Mutational analysis of a minibinder against a SUKH-3 immunity protein

The target is a SUKH-3 immunity protein from Glycomyces, or possibly one domain of it. Its binding site consists of strands bearing hydrophobic and acidic side chains, bordered by loops, one of them rich in cysteine. All structures and binding effects described here are computed predictions, not measurements.

Target sequence: MPTGDRADYASGQPLSSEVVRTLQVFLAGDDPVCSALRAQIPFARVVGGCECGCPSVGLEVDHPLVGPAPSLASPVVLGSYDDGTHNLVLFTDDGYLSSLELGYVSDEVPTVWPDPAILVRTSLHR

Starting sequence of the 66-residue binder: QSEEERILNMRFEIISQLALKNLKHDSFVRRMRDELEDIIRTSKNPDLAAEALRLLEQIEEYKRSQ

Structure prediction before any mutation:
């Protein structure tokens, strides 16, 4: 049986389960943009992080293996919790996943992704 | 008016609400700088381009003071 680890597929690190879960929740819609971006998840890898210690990640998708989302504004989705003190923002470049950012205003740096079930999300493409 | 103008305004609105609140967050700052530079390059609205440039300059000033 295949493993859940796709590290030999990408030059960067594989997505953590928390990143995959967050992306799946943010991209749960049935519209063509969400559908195309969800299809990219298996082909995405981590290509950078934040020096602040937060869980934000830069992403790179292997473009030959999967197509881009249709013409698309970036960022794609906002999420928030704690009355807006933390924000999740999904950015794309040219229709491909590019970063998932956890914004925060507190002096304490968050070190984990919030549970996606508690986020209030706003789709920015429809 | 145009879909392109609507998208650029929406991008700037989001960036302007978040950028100065996240200046310690280096990956977010890098992304915000990239987004602002793109708005400056592509905007056909000189007021929007000027606003984007002013915000970019504030971000750069903060980074220099580090």
């Amino acid at each position: 049986m295949p493993t859940g680890d796709r590290a030999d597929y990408a030059s960067g690190q594989p997505l953590s389960s928390e990143v995959v879960r967050t992306l799946q929740v943010f991209l749960a819609g049935d519209d063509p943009v969400c559908s195309a971006l969800r299809a990219q998840i298996p082909f995405a890898r981590v290509v950078g992080g934040c020096e602040c210690g937060c869980p934000s990640v830069g992403l790179e998708v292997d473009h030959p293996l999967v197509g881009p989302a249709p013409s698309l504004a970036s960022p794609v989705v906002l999420g928030s919790y704690d009355d807006g003190t933390h924000n999740l923002v999904l950015f794309t470049d040219d229709g491909y996943l590019s970063s998932l950012e956890l914004g925060y205003v507190s002096d304490e740096v968050p070190t984990v992704w919030p549970d996606p079930a508690i986020l209030v999300r706003t789709s920015l493409h429809r | 008016q145009s879909e392109e103008e609507r998208i650029l305004n929406m991008r700037f609105e989001i960036i302007s609400q978040l950028a100065l609140k996240n200046l310690k967050h280096d990956s977010f700052v890098r992304r915000m700088r990239d987004e602002l530079e793109d708005i400056i390059r592509t905007s056909k609205n000189p007021d929007l381009a000027a606003e984007a440039l002013r915000l970019l300059e504030q971000i750069e000033e903060y980074k220099r003071s580090q």

The binder meets the site with two helices and the loop between them. Each step mutates the baseline, the best design so far, and its mutations are kept only where stated.

The first step, M10N, replaces a first-helix methionine that rests on target Leu124. Predicted affinity is about maintained. Asn10 finds no steady partner, which suggests that the methionine contact contributes little.

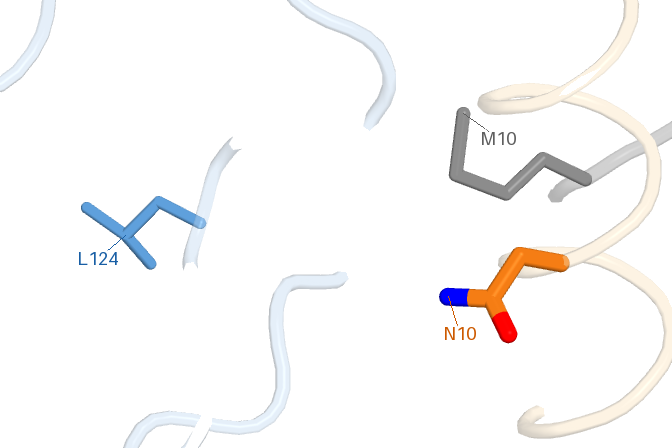
M10N near target Leu124, with the old side chain in gray, the new one in orange and the target in blue. Dashes in these pictures mark polar contacts in a single prediction; some don't hold up in repeat predictions, and the text doesn't count them.

I7V/D26Y alters binder Ile7, which lies against target Ala73, and Asp26, which begins the second helix and hydrogen-bonds to the backbone of target Glu51 despite their like charges. According to the model, the pair decreases binding. No reliable bound arrangement emerges, so contacts cannot explain the loss or assign it to either mutation.

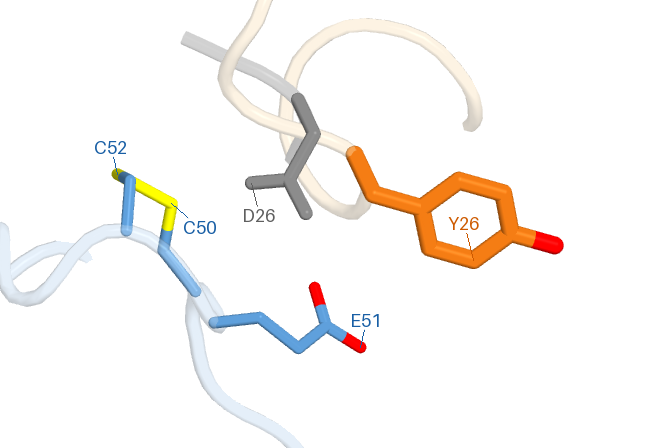
D26Y beside target Cys50, Glu51 and Cys52.

I7L/N22D changes the same isoleucine and binder Asn22, a loop residue hydrogen-bonded to the backbone of target Tyr104. The mutant is predicted to be roughly affinity-neutral. The binder shifts, its Leu7 has no steady contact and its Asp22 only grazes target Tyr104. New packing of binder Leu18 on target Val89 may partly compensate.

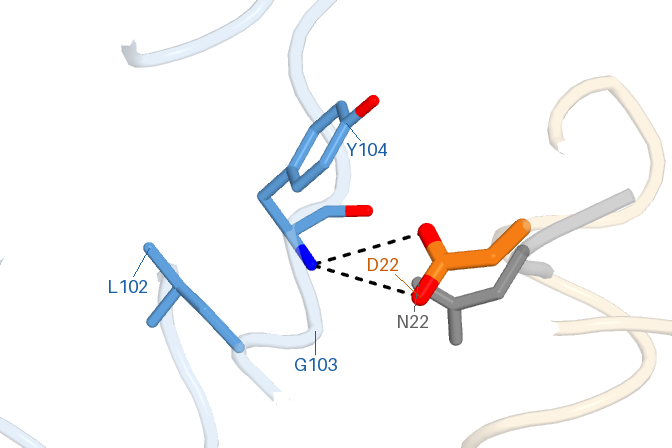
N22D with target Leu102, Gly103 and Tyr104.

N45D affects a binder loop residue with no lasting target contact. The complex is expected to form about as readily. Asp45 also stays clear of the target, presumably leaving its charge too remote to matter.

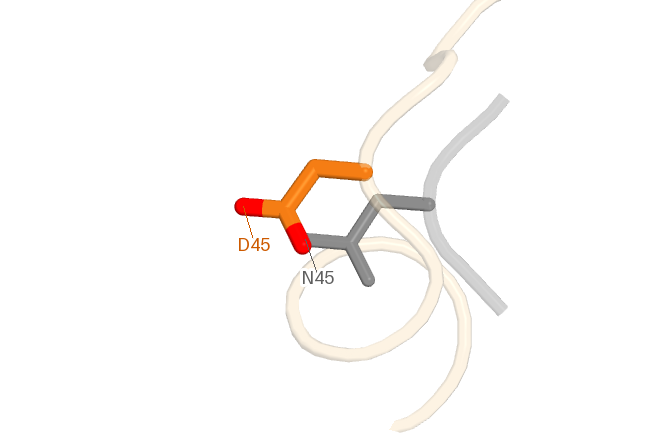
N45D, with no target residue near enough to draw.

Q17E/D26M changes binder Gln17, which has no steady partner, and Asp26, the neighbor of target Glu51. Predicted binding is essentially unaffected. Binder Glu17 remains unengaged, and Met26 only brushes target Cys50 and Glu51. Relief of charge repulsion may be offset by the lost hydrogen bond.

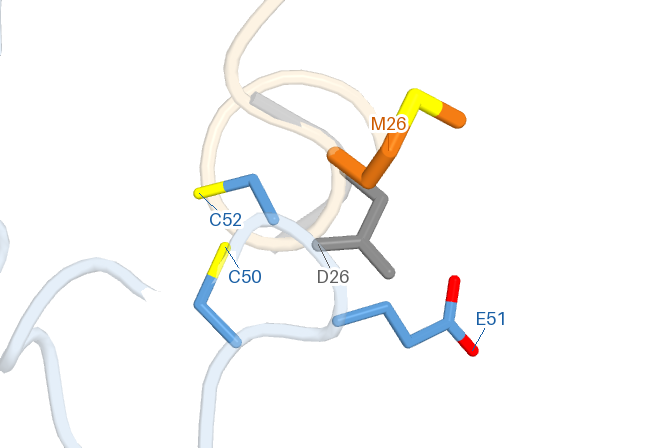
D26M near target Cys50, Glu51 and Cys52.

M10N/D26P replaces the methionine on target Leu124 and the aspartate at target Glu51. The modelled interface is better, and this design becomes the baseline. Binder Pro26 sits against target Cys50, Glu51 and Cys52, while Asn10 grazes target Ala73. Binder Arg30 gains a salt bridge to target Glu51, and the backbone of binder Lys24 hydrogen-bonds to target Tyr104. Since M10N alone is neutral, proline is the likely source of the gain. Methionine also removes the charge, so the advantage probably lies in the ring's fit and its rigidity at the start of a helix.

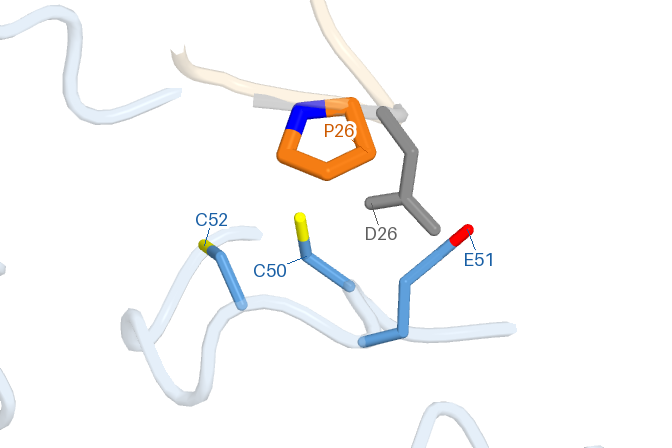
D26P with target Cys50, Glu51 and Cys52.

N22D is next applied alone, replacing an asparagine that touches target Gly103 and hydrogen-bonds to the Tyr104 backbone. Predicted affinity worsens, and the binder cannot be placed with confidence. Aspartate lacks the amide's hydrogen-bond donor, but it is tolerated earlier alongside I7L, so its cost seems to depend on the surrounding sequence.

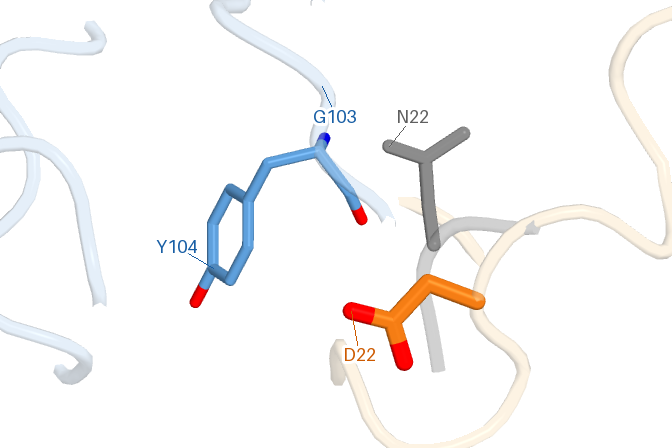
N22D beside target Gly103 and Tyr104.

K24M/H25W changes two binder loop residues. Lys24 has its backbone bond to target Tyr104 and a salt bridge to target Asp107. His25 nestles against target Cys50, Cys54 and Tyr104, hydrogen-bonding to Ser56 and the Leu102 backbone. The model indicates a large decrease in binding and yields no dependable complex. Tryptophan may be too bulky here, and methionine cannot form the salt bridge, but their effects are not separated.

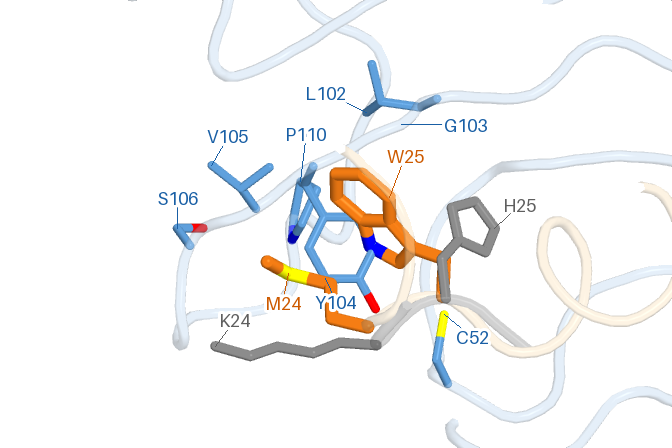
K24M/H25W laid onto the earlier design's pose, with target residues including Cys52, Leu102 and Tyr104.

R31E reverses the charge of a binder arginine that lies on target Phe91, forms a salt bridge with Asp93 and hydrogen-bonds to Ser98. The mutation is predicted to reduce affinity. Its new contacts are uncertain, though a glutamate would plausibly be repelled by target Asp93.

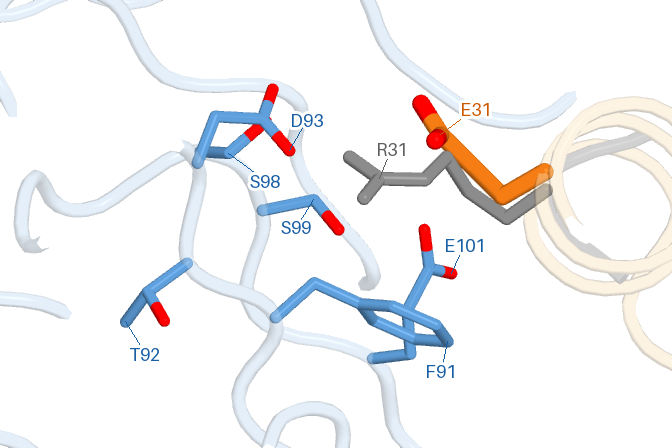
R31E laid onto the earlier design's pose, near target Phe91, Asp93, Ser98 and Glu101.

F28L replaces a second-helix phenylalanine that covers target Val89, Phe91, Glu101 and Gly103. The complex is expected to form far more readily, and the mutation joins the baseline. Binder Leu28 retains contact with target Phe91 and Glu101, while binder Leu18 regains an earlier contact with target Asn87. The contacts alone do not explain so large a gain; leucine may simply fit the strands better than a rigid aromatic ring.

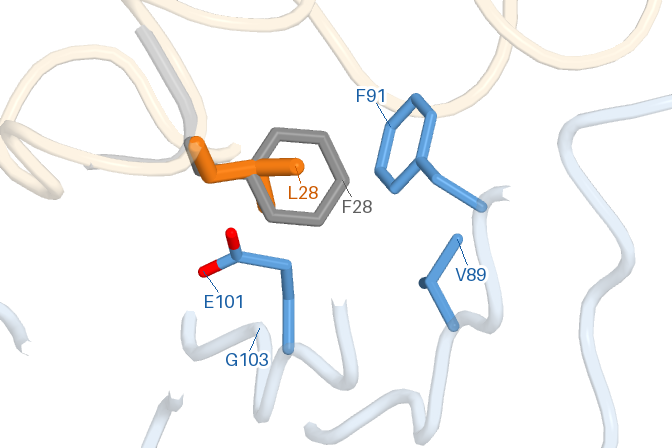
F28L among target Val89, Phe91, Glu101 and Gly103.

R11T/K21L removes two positive charges from the binder's first helix. Arg11 touches target Ser74 and Pro75 and hydrogen-bonds to the Ser74 backbone, while Lys21 rests on target Val105. Predicted binding improves greatly, and both mutations are carried forward. Binder Thr11 now meets target Val76, binder Ile14 moves from target Pro75 to Val76, and binder Leu21 only skims target Tyr104 and Val105. A shorter residue at position 11 may let the helix settle onto the strand, although neither mutation is tested alone.

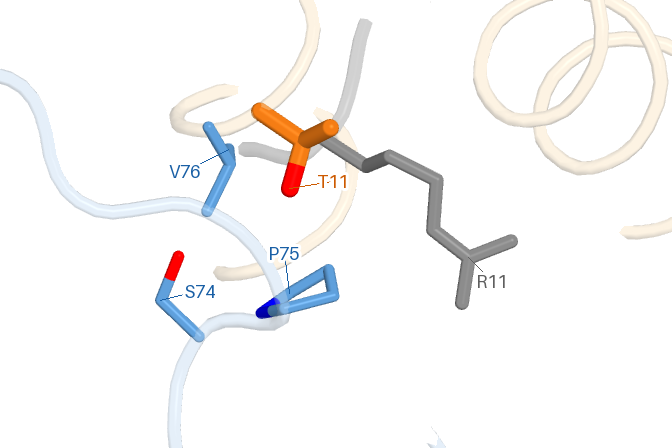
R11T with target Ser74, Pro75 and Val76.

E4Q/L28A alters binder Glu4, now against target Leu72, and Leu28, which in this baseline reaches target Val89, Phe91 and Glu101. The modelled interface is far worse. Binder Ala28 scarcely reaches target Phe91 and Glu101, and the first helix loses contacts with target Leu72 and Val76. Alanine probably leaves the space underfilled, though E4Q may contribute.

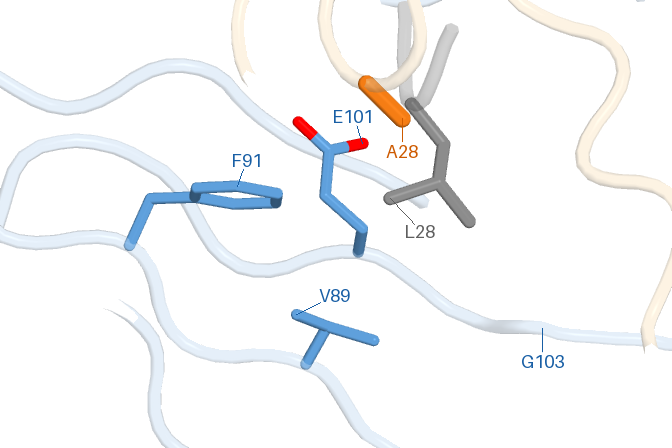
L28A among target Val89, Phe91, Glu101 and Gly103.

L28P changes only that leucine, with its contacts to target Val89, Phe91 and Glu101. Predicted affinity falls steeply. Binder Pro28 makes only glancing contacts, and the binder shifts, losing packing on target Leu72 and Val76. Proline likely fills the space poorly and may distort the helix here.

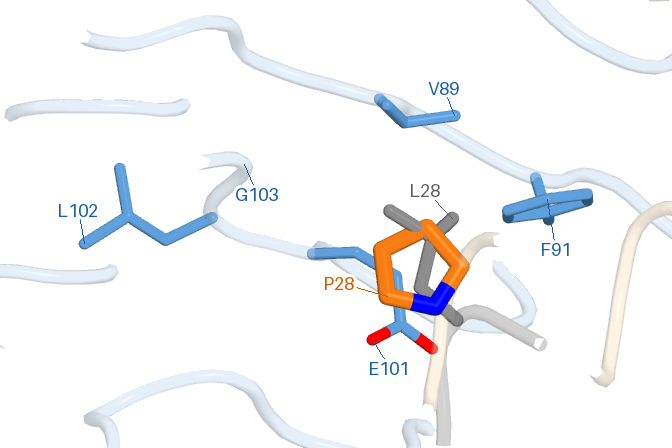
L28P near target Val89, Phe91, Glu101 and Leu102.

E4F/H25D replaces binder Glu4, on target Leu72, and His25, which engages target Cys50, Ser56, Leu102 and Tyr104. According to the model, binding decreases sharply. Binder Phe4 has no steady partner. Binder Asp25 keeps the hydrogen bond to target Ser56 and the packing on Tyr104, but loses Cys50 and Leu102 and lies close to target Glu101. Repulsion between these acids is a plausible cause, though it is not isolated from E4F.

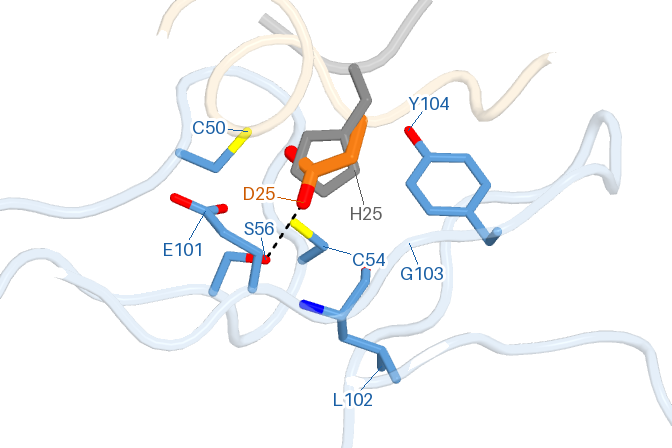
H25D with target residues including Cys50, Ser56, Glu101, Leu102 and Tyr104.

L28I/M32Q changes the leucine on target Val89, Phe91 and Glu101, along with binder Met32, which only brushes Phe91. The pair is predicted to be strongly affinity-reducing, and no trustworthy placement results. Isoleucine branches nearer the backbone and may suit both helix and site less well, but M32Q could share responsibility.

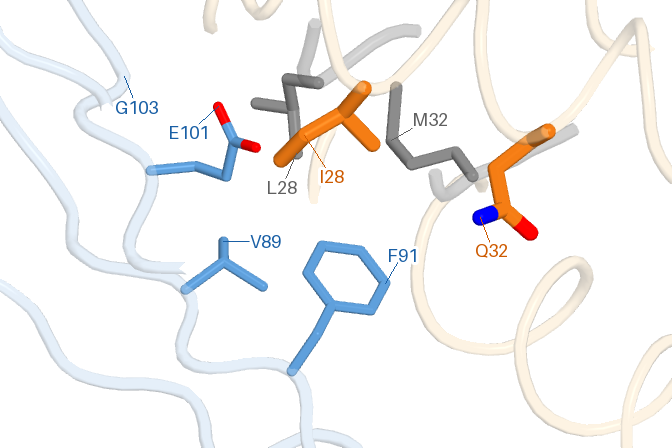
L28I/M32Q with target Val89, Phe91, Glu101 and Gly103.

L28Q/R30Q replaces the same leucine and the arginine paired with target Glu51. The complex is expected to form far less readily. Binder Gln28 retains only target Glu101, the salt bridge disappears, and binder Pro26 loses target Cys50 and Glu51. Reduced hydrophobic packing and lost charge pairing may both matter.

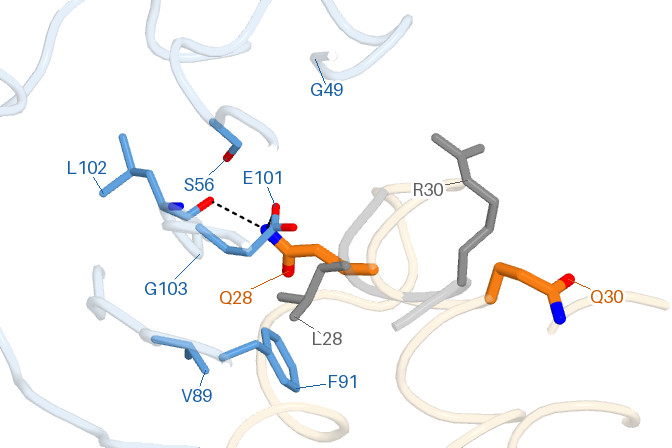
L28Q/R30Q with target residues including Gly49, Val89, Phe91 and Glu101.

The best design overall carries M10N/R11T/K21L/D26P/F28L. It is predicted to bind far better than the starting design, and its interface is modelled with confidence.

Final sequence: QSEEERILNNTFEIISQLALLNLKHPSLVRRMRDELEDIIRTSKNPDLAAEALRLLEQIEEYKRSQ

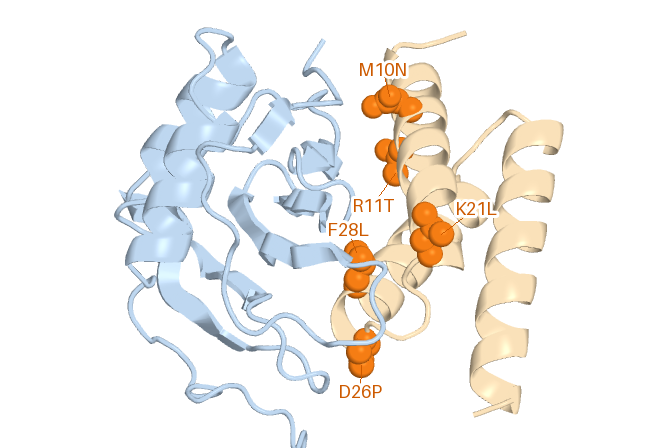
The whole final complex, with the target in pale blue, the binder in pale orange and side chains that differ from the start as orange spheres.

The predictions favor a binder with proline at position 26 against the target's cysteine-rich loop and leucine at 28 over target Val89, Phe91 and Glu101. On the first helix they favor Thr11 and Leu21 as a pair, with binder Thr11, Ile14 and Leu18 covering target Val76, Leu78, Asn87 and Val89. Polar contacts surround this packing: binder Asn22, His25 and Ser27 supply hydrogen bonds, while binder Arg30 and Arg31 pair with target Glu51 and Asp93, respectively. Binder positions 10, 17 and 45 tolerate the substitutions tried. The predictions disfavor acidic residues at 31 and, once Pro26 is present, at 22, as well as phenylalanine or proline in place of Leu28. On the weaker evidence of paired mutations, they also argue against tryptophan or aspartate at 25, tyrosine at 26, and alanine, isoleucine or glutamine at 28.